Engineer: The target is a bacterial VOC domain-containing protein.

Target sequence: MIIDHIGIIVRDIEKALSLFTEAFGVKQAQIKELPDVGLRIGYLEAENVDIELIEYLSEGESFGRSVMGSIAGLNHISFLEEDFEGTLDRCRSIGAKVKLGFPREGGKGLIAFLEEETTSGILMELLKK

Starting minibinder sequence: MKPSELEIIKSYLEKAAEEHGFSFTLTPKPENGVEVDVTVDKTNIYYENLKGILEFVVKEHAKKKGIDAKLVKVYVN

Predicted complex (target, then binder):
Amino acid sequence: MIIDHIGIIVRDIEKALSLFTEAFGVKQAQIKELPDVGLRIGYLEAENVDIELIEYLSEGESFGRSVMGSIAGLNHISFLEEDFEGTLDRCRSIGAKVKLGFPREGGKGLIAFLEEETTSGILMELLKK
Amino acid sequence: MKPSELEIIKSYLEKAAEEHGFSFTLTPKPENGVEVDVTVDKTNIYYENLKGILEFVVKEHAKKKGIDAKLVKVYVN
Repeated sequence: MIIDHIGIIVRDIEKALSLFTEAFGVKQAQIKELPDVGLRIGYLEAENVDIELIEYLSEGESFGRSVMGSIAGLNHISFLEEDFEGTLDRCRSIGAKVKLGFPREGGKGLIAFLEEETTSGILMELLKK
Repeated sequence: MKPSELEIIKSYLEKAAEEHGFSFTLTPKPENGVEVDVTVDKTNIYYENLKGILEFVVKEHAKKKGIDAKLVKVYVN
């Protein structure tokens, strides 16, 4: 099992990036805007697991907000899967459901979010690079 | 809307409906549009997710296939 990143919803992505840089010396990543899904993303590269900081572009509805919700803080775990389709099939066989609109291309590759109601309240993402 | 374009929209919705437990009807509208009326049981565990995202994903699929997304209107009940 490989954890690629932890997703975190923040209210102010520039402030959050500065916190990680100043407190922990993490290399600062460029902020990427994804207006079609209503968010900005900043990746912090760590030695073991990356941090994905997410800021919504507005208070209104968006695809990103429908997928991840509005609550600031720790949001999801992304698992890097070489056999992406095989892992999806195993998830389905135990009752987990893929969210509508997935799989799709994301910032780091092909992604699928699972319905947290079917995965013990854990928002899980599968990733294929 | 052309029959081929309606089939593109219908095909997407059939797959999504099977996976996510809803039903739908397509109504062709004047000026080359289509109305999609989605019915879902409010006790369905996916109800709030469907309400929040279905129009976005259907319009995104339409755009990808060369259909003007403004012609597609989705109502979730």

Analyst: Every structure and outcome here is computed, not measured.

Engineer: The first trial is G21E, in a binder loop. In the model, does it tighten or loosen the complex?

Analyst: The starting design, our current lead, has no reliable placement on the target, so G21 has no assignable contacts. The modelled complex is about unchanged. Trading flexible glycine for charged glutamate leaves the placement unresolved, and the mutation is dropped.

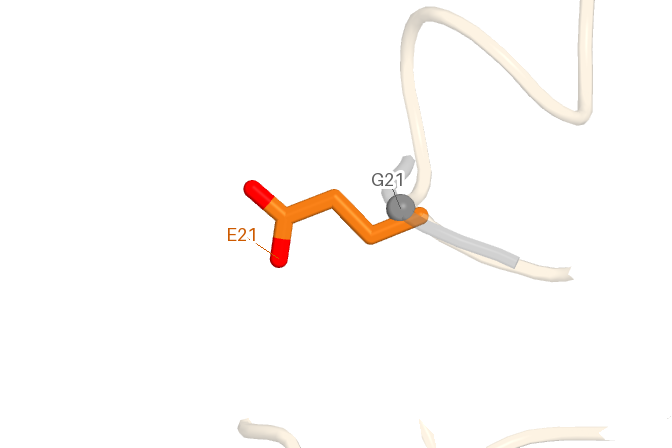
Binder mutation G21E, with old in gray and new in orange; target residues, blue in these close-ups, are too distant to appear here. The close-ups each come from a single predicted structure, whose polar contacts are dashed; a bond that most other predictions lack is treated as absent in the text.

Engineer: Would I53H, in helix 2, make the binder better or worse?

Analyst: I53's partners are unknown, and the prediction is worse. Histidine is more polar than isoleucine and differently shaped, so it may disturb hydrophobic packing, though there is no dependable pose to confirm that.

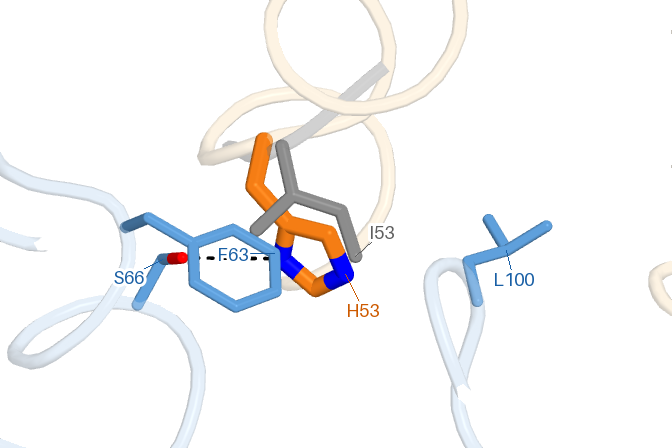
I53H, with target residues F63, S66 and L100.

Engineer: How does G21E combined with another loop mutation, N49K, stack up against the current lead?

Analyst: Neither original residue has known contacts. Predicted binding is roughly level. The added charges leave the binder's position uncertain, and neither is kept.

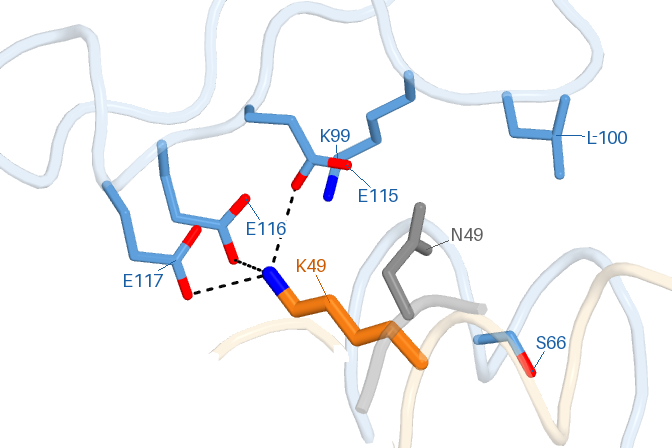
N49K in the double mutant, with target residues including S66, K99, L100 and E115.

Engineer: With H20E in helix 1 and I53Y in helix 2, would the binder hold on more firmly?

Analyst: What H20 and I53 touch is unclear, but the expected hold is less firm. The variant has no settled pose either. A ring may fit poorly at position 53, as I53H suggests, but H20E could also be responsible.

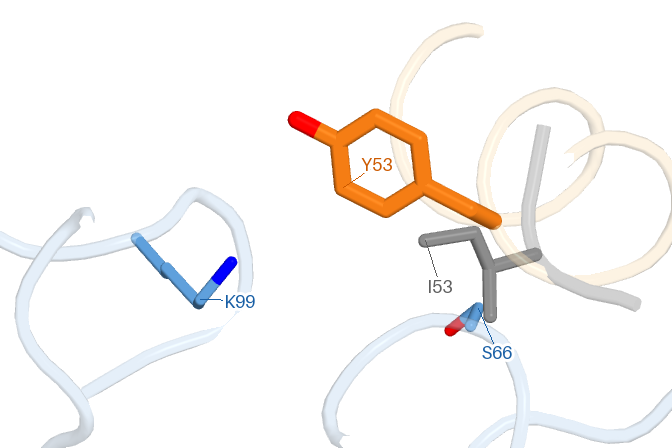
I53Y, with the old binder laid onto the new pose beside target S66 and K99.

Engineer: Do Y12E in helix 1 and F56R in helix 2 tighten or loosen the modelled complex?

Analyst: Neither aromatic residue has an identifiable partner. The mutations loosen the predicted complex. No contacts explain it, although exchanging two rings for charges could remove useful nonpolar surface.

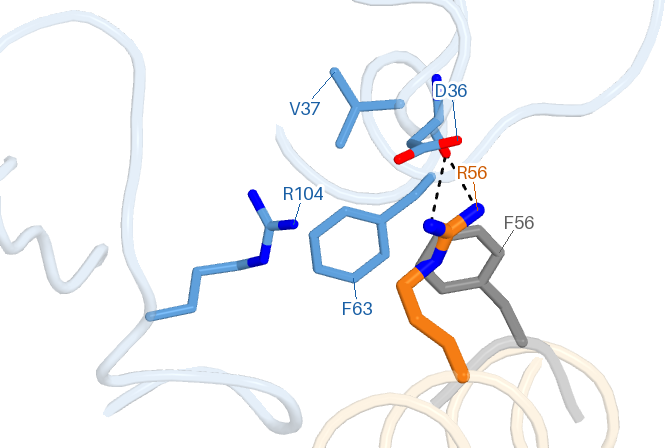
F56R, with target D36, V37, F63 and R104.

Engineer: Would E19M, in helix 1, be better or worse for binding?

Analyst: E19 cannot be placed against the target. Predicted binding is worse. Methionine removes a negative charge, but with the pose still unresolved, why that matters is unclear.

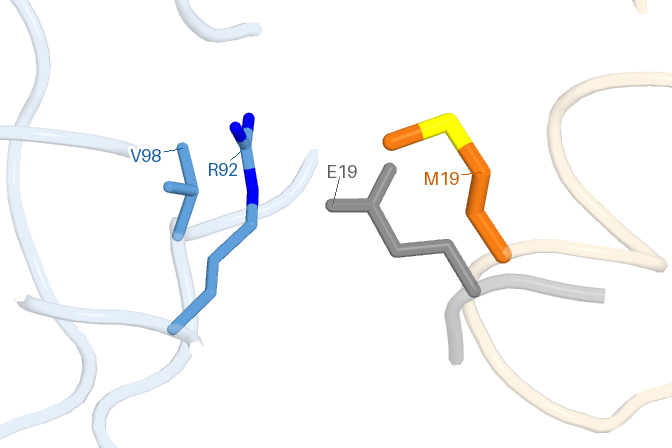
E19M, with target R92 and V98.

Engineer: Where does E19K with F56L stand against the current lead?

Analyst: Both original residues lack reliable contacts. The variant falls behind in predicted binding and also docks uncertainly. Either the charge reversal or the lost ring could account for it.

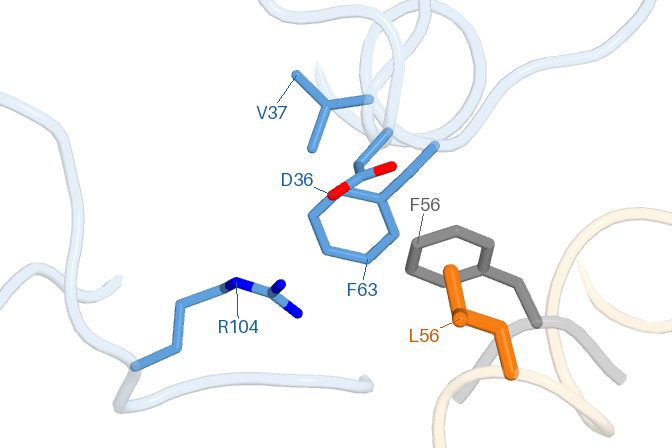
F56L, with target D36, V37, F63 and R104.

Engineer: Would N49K alone give a firmer hold?

Analyst: N49 has no established partner, and the modelled hold is about as firm as before. As it did alongside G21E, this loop lysine leaves the pose undefined.

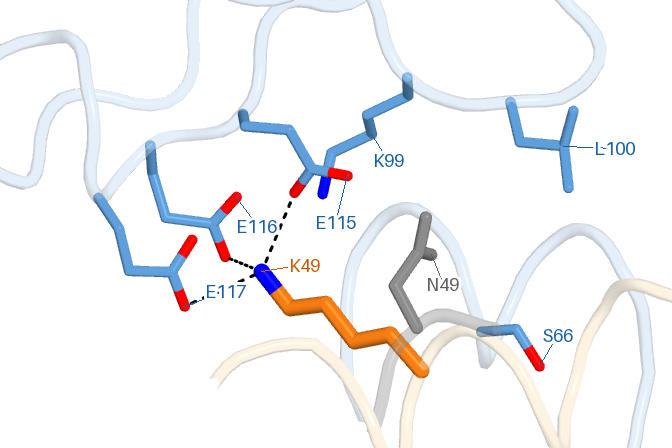
N49K alone, with target residues including S66, K99, L100 and E115.

Engineer: Does I53V tighten or loosen the computed complex?

Analyst: I53's contacts remain undetermined, and the prediction does neither, with no clearer pose. Valine is smaller but still branched and hydrophobic. Since both variants with rings here fare worse, that character may be what the position prefers.

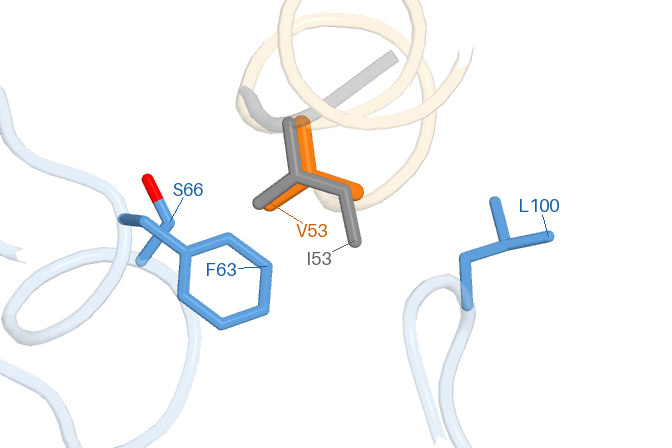
I53V, with target F63, S66 and L100.

Engineer: Would H20M make a better or worse binder?

Analyst: There are no trustworthy contacts for H20. The variant is predicted to be worse, again without a clear placement. Together with the H20E variant, that hints that histidine's ring or hydrogen bonding is useful.

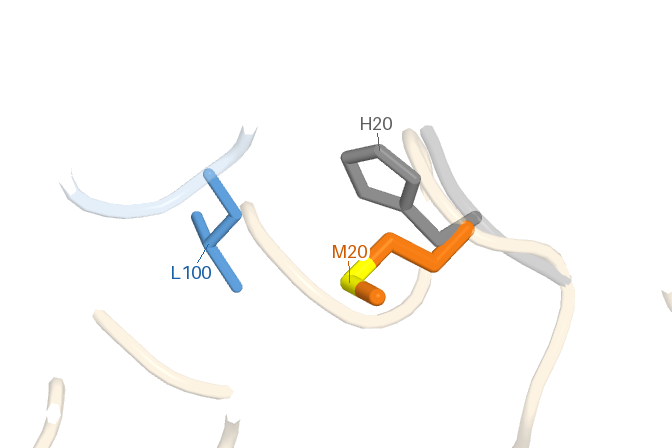
H20M, with the old binder laid onto the new pose beside target L100.

Engineer: How does the loop mutation Y46N compare with the current lead?

Analyst: Y46's partners are uncertain, and computed binding is roughly level. With neither design reliably docked, swapping the ring for a small amide reveals little. The starting design remains the current lead.

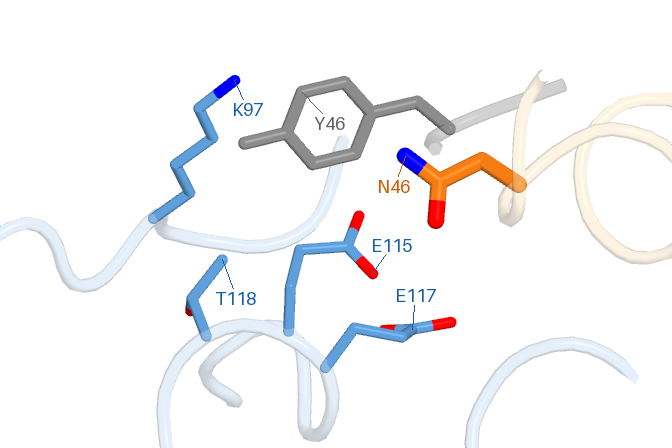
Y46N, with target K97, E115, E117 and T118.

Engineer: If the binder carried A69L, also in a loop, would it hold on more firmly?

Analyst: A69 has no assignable contacts. The predicted hold is far firmer, and this becomes the current lead. The binder now takes a defined pose, yet L69 makes no consistent contact with the target, so its contacts don't explain the gain. The larger hydrophobic side chain may improve the binder's own packing and steady its binding face.

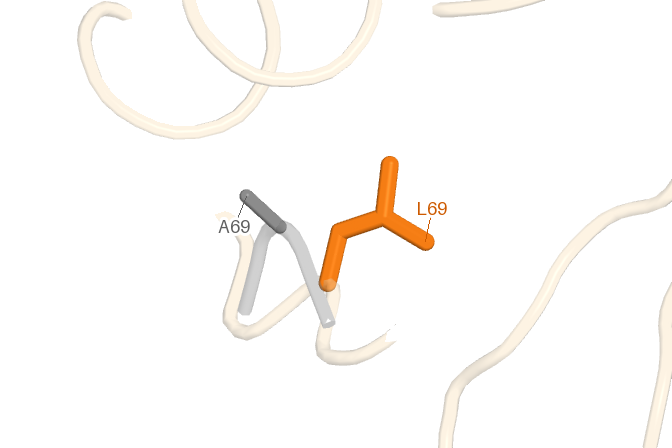
A69L, with the old binder laid onto the new pose and no target residue near enough to draw.

Engineer: In the model, does L54Q in helix 2 tighten or loosen the complex?

Analyst: In the current lead, L54 just grazes target L100. The mutation loosens the modelled complex greatly, and the defined pose is lost. So slight a contact hardly explains that. Leucine may also support the binder's core, where a polar amide would fit badly.

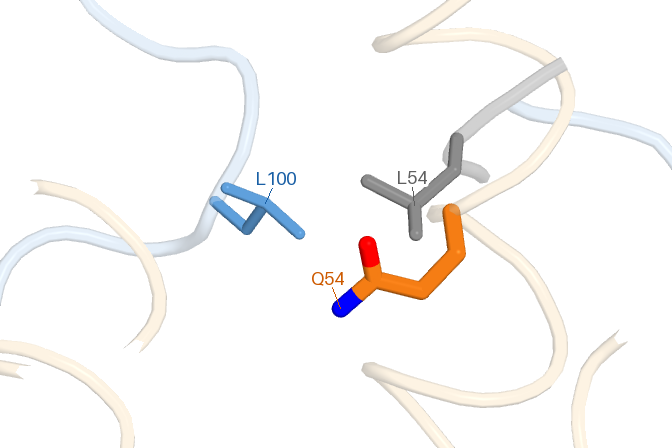
L54Q, with target L100.

Engineer: Would pairing L54Q with Y12N be better or worse than the current lead?

Analyst: Y12 only brushes target G101, as L54 does target L100. Predicted binding is far worse, and the placement again becomes unreliable. L54Q alone is enough for such a loss, so Y12N's share is unknown.

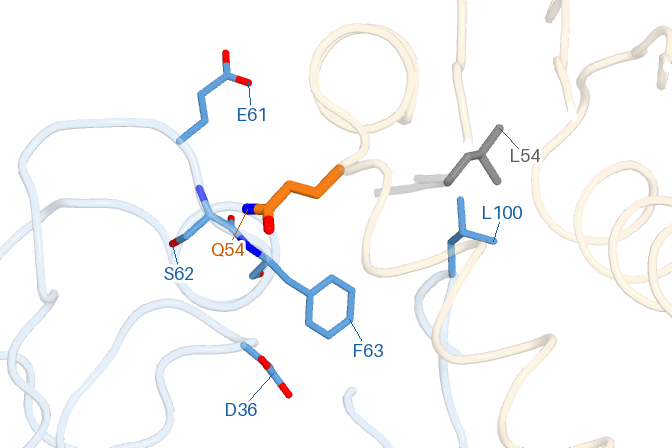
L54Q, with the double mutant laid onto the earlier design's pose near target D36, E61, S62, F63 and L100.

Engineer: How do I45H, in a loop, and E60Q, in helix 2, stack up together?

Analyst: I45 rests against target E115 and E117, while E60 forms a salt bridge with target R104. The variant is behind the current lead in predicted binding. H45 touches and hydrogen bonds to target E115 but loses E117, and Q60 keeps only a hydrogen bond to R104. The new bonds may not repay the lost packing or charge pairing, but the two effects cannot be separated.

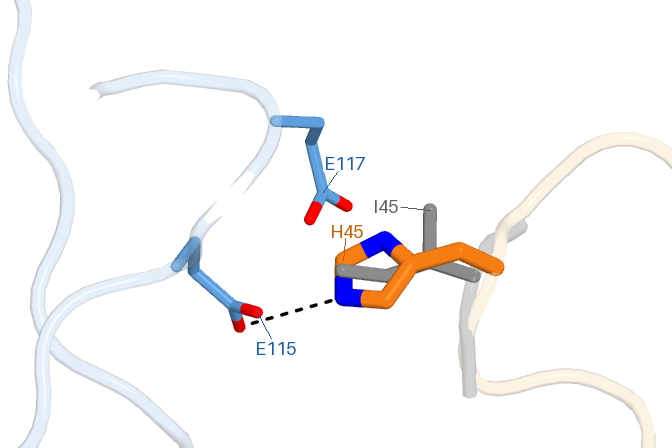
I45H, with target E115 and E117.

Engineer: With F56H and E60Y, both in helix 2, would the binder hold on more firmly?

Analyst: F56 lies against target D36, V37, F63 and R104, and E60 has its salt bridge to R104. The expected hold is firmer, so both mutations join A69L in the current lead.

H56 gives up target V37 but still packs against D36 and F63, and it hydrogen bonds to the D36 backbone and to R104. Y60 lies against target R104 and hydrogen bonds to the backbone of target E105. Elsewhere, binder L54 settles against target L100, and binder H61 gains a hydrogen bond to the backbone of target G101. Polar rings probably suit this mixed surface because they can both pack and hydrogen bond. The salt bridge appears replaceable, though neither mutation can take the credit alone.

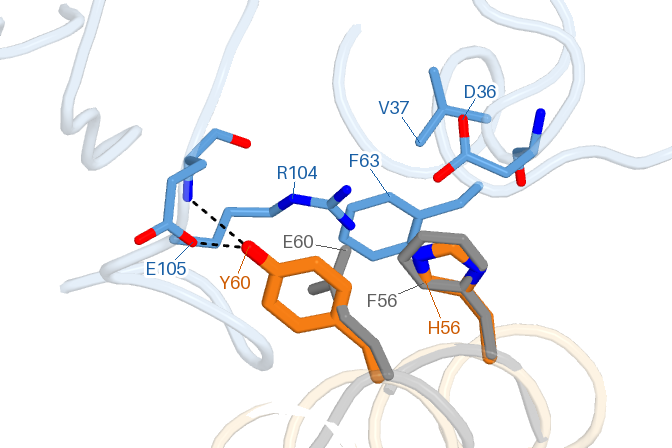
F56H and E60Y, with target D36, V37, F63, R104 and E105.

Engineer: Does H61S, in the same helix, tighten or loosen the modelled complex?

Analyst: H61 makes that hydrogen bond to the backbone of target G101. The mutation loosens the predicted complex and is not kept. S61 has no persistent target contact, and the backbone hydrogen bond between binder E19 and target K97 also disappears. Serine is probably too short to reach, which may let the binder shift.

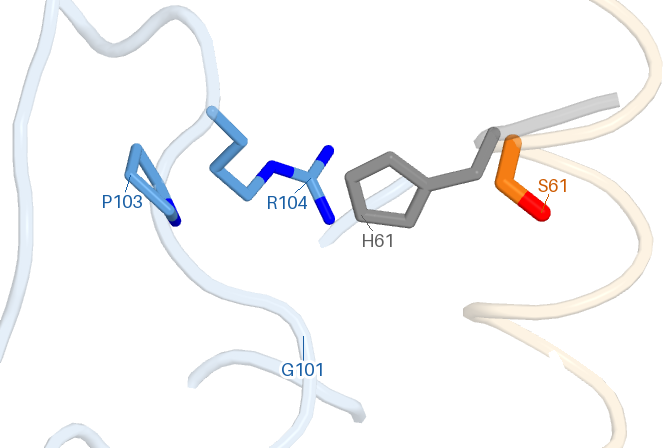
H61S, with target G101, P103 and R104.

Engineer: Which design is best overall?

Analyst: The one carrying A69L, F56H and E60Y. It is predicted to bind far better than the start, with a confidently modelled interface.

Final sequence: MKPSELEIIKSYLEKAAEEHGFSFTLTPKPENGVEVDVTVDKTNIYYENLKGILEHVVKYHAKKKGIDLKLVKVYVN

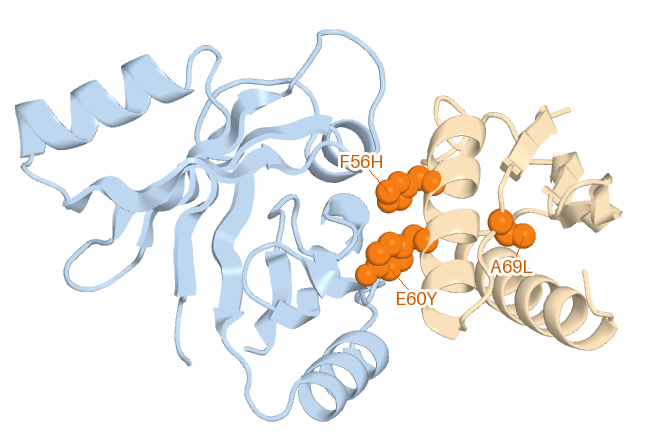
The whole final complex, with the target pale blue, the binder pale orange and the side chains changed from the start as orange spheres.

Engineer: What does this target want from a binder?

Analyst: The predictions favor a hydrophobic center bordered by rings that can hydrogen bond. In helix 2, binder I53 meets target S66 and L100, L54 meets L100, and V57 meets F63 and G101. Beside them, binder H56 and Y60 engage target R104 and the backbone at D36 and E105, while binder H61 reaches the backbone of target G101.

Binder H20 and Y46 each pack against target L100 and hydrogen bond to target E115. Binder I45 covers target E115 and E117, and binder E19 has its backbone hydrogen bond with target K97. Away from the interface, leucine is favored over alanine at binder position 69, perhaps for structural support.

The predictions argue against glutamine at binder position 54 and serine at 61. Less certainly, because those trials lack a reliable pose, they disfavor histidine at 53 and methionine at 19 or 20, while tolerating valine at 53 and asparagine at 46. The largest predicted effects come from positions that touch the target little or not at all, so those deserve as much care as the direct contacts.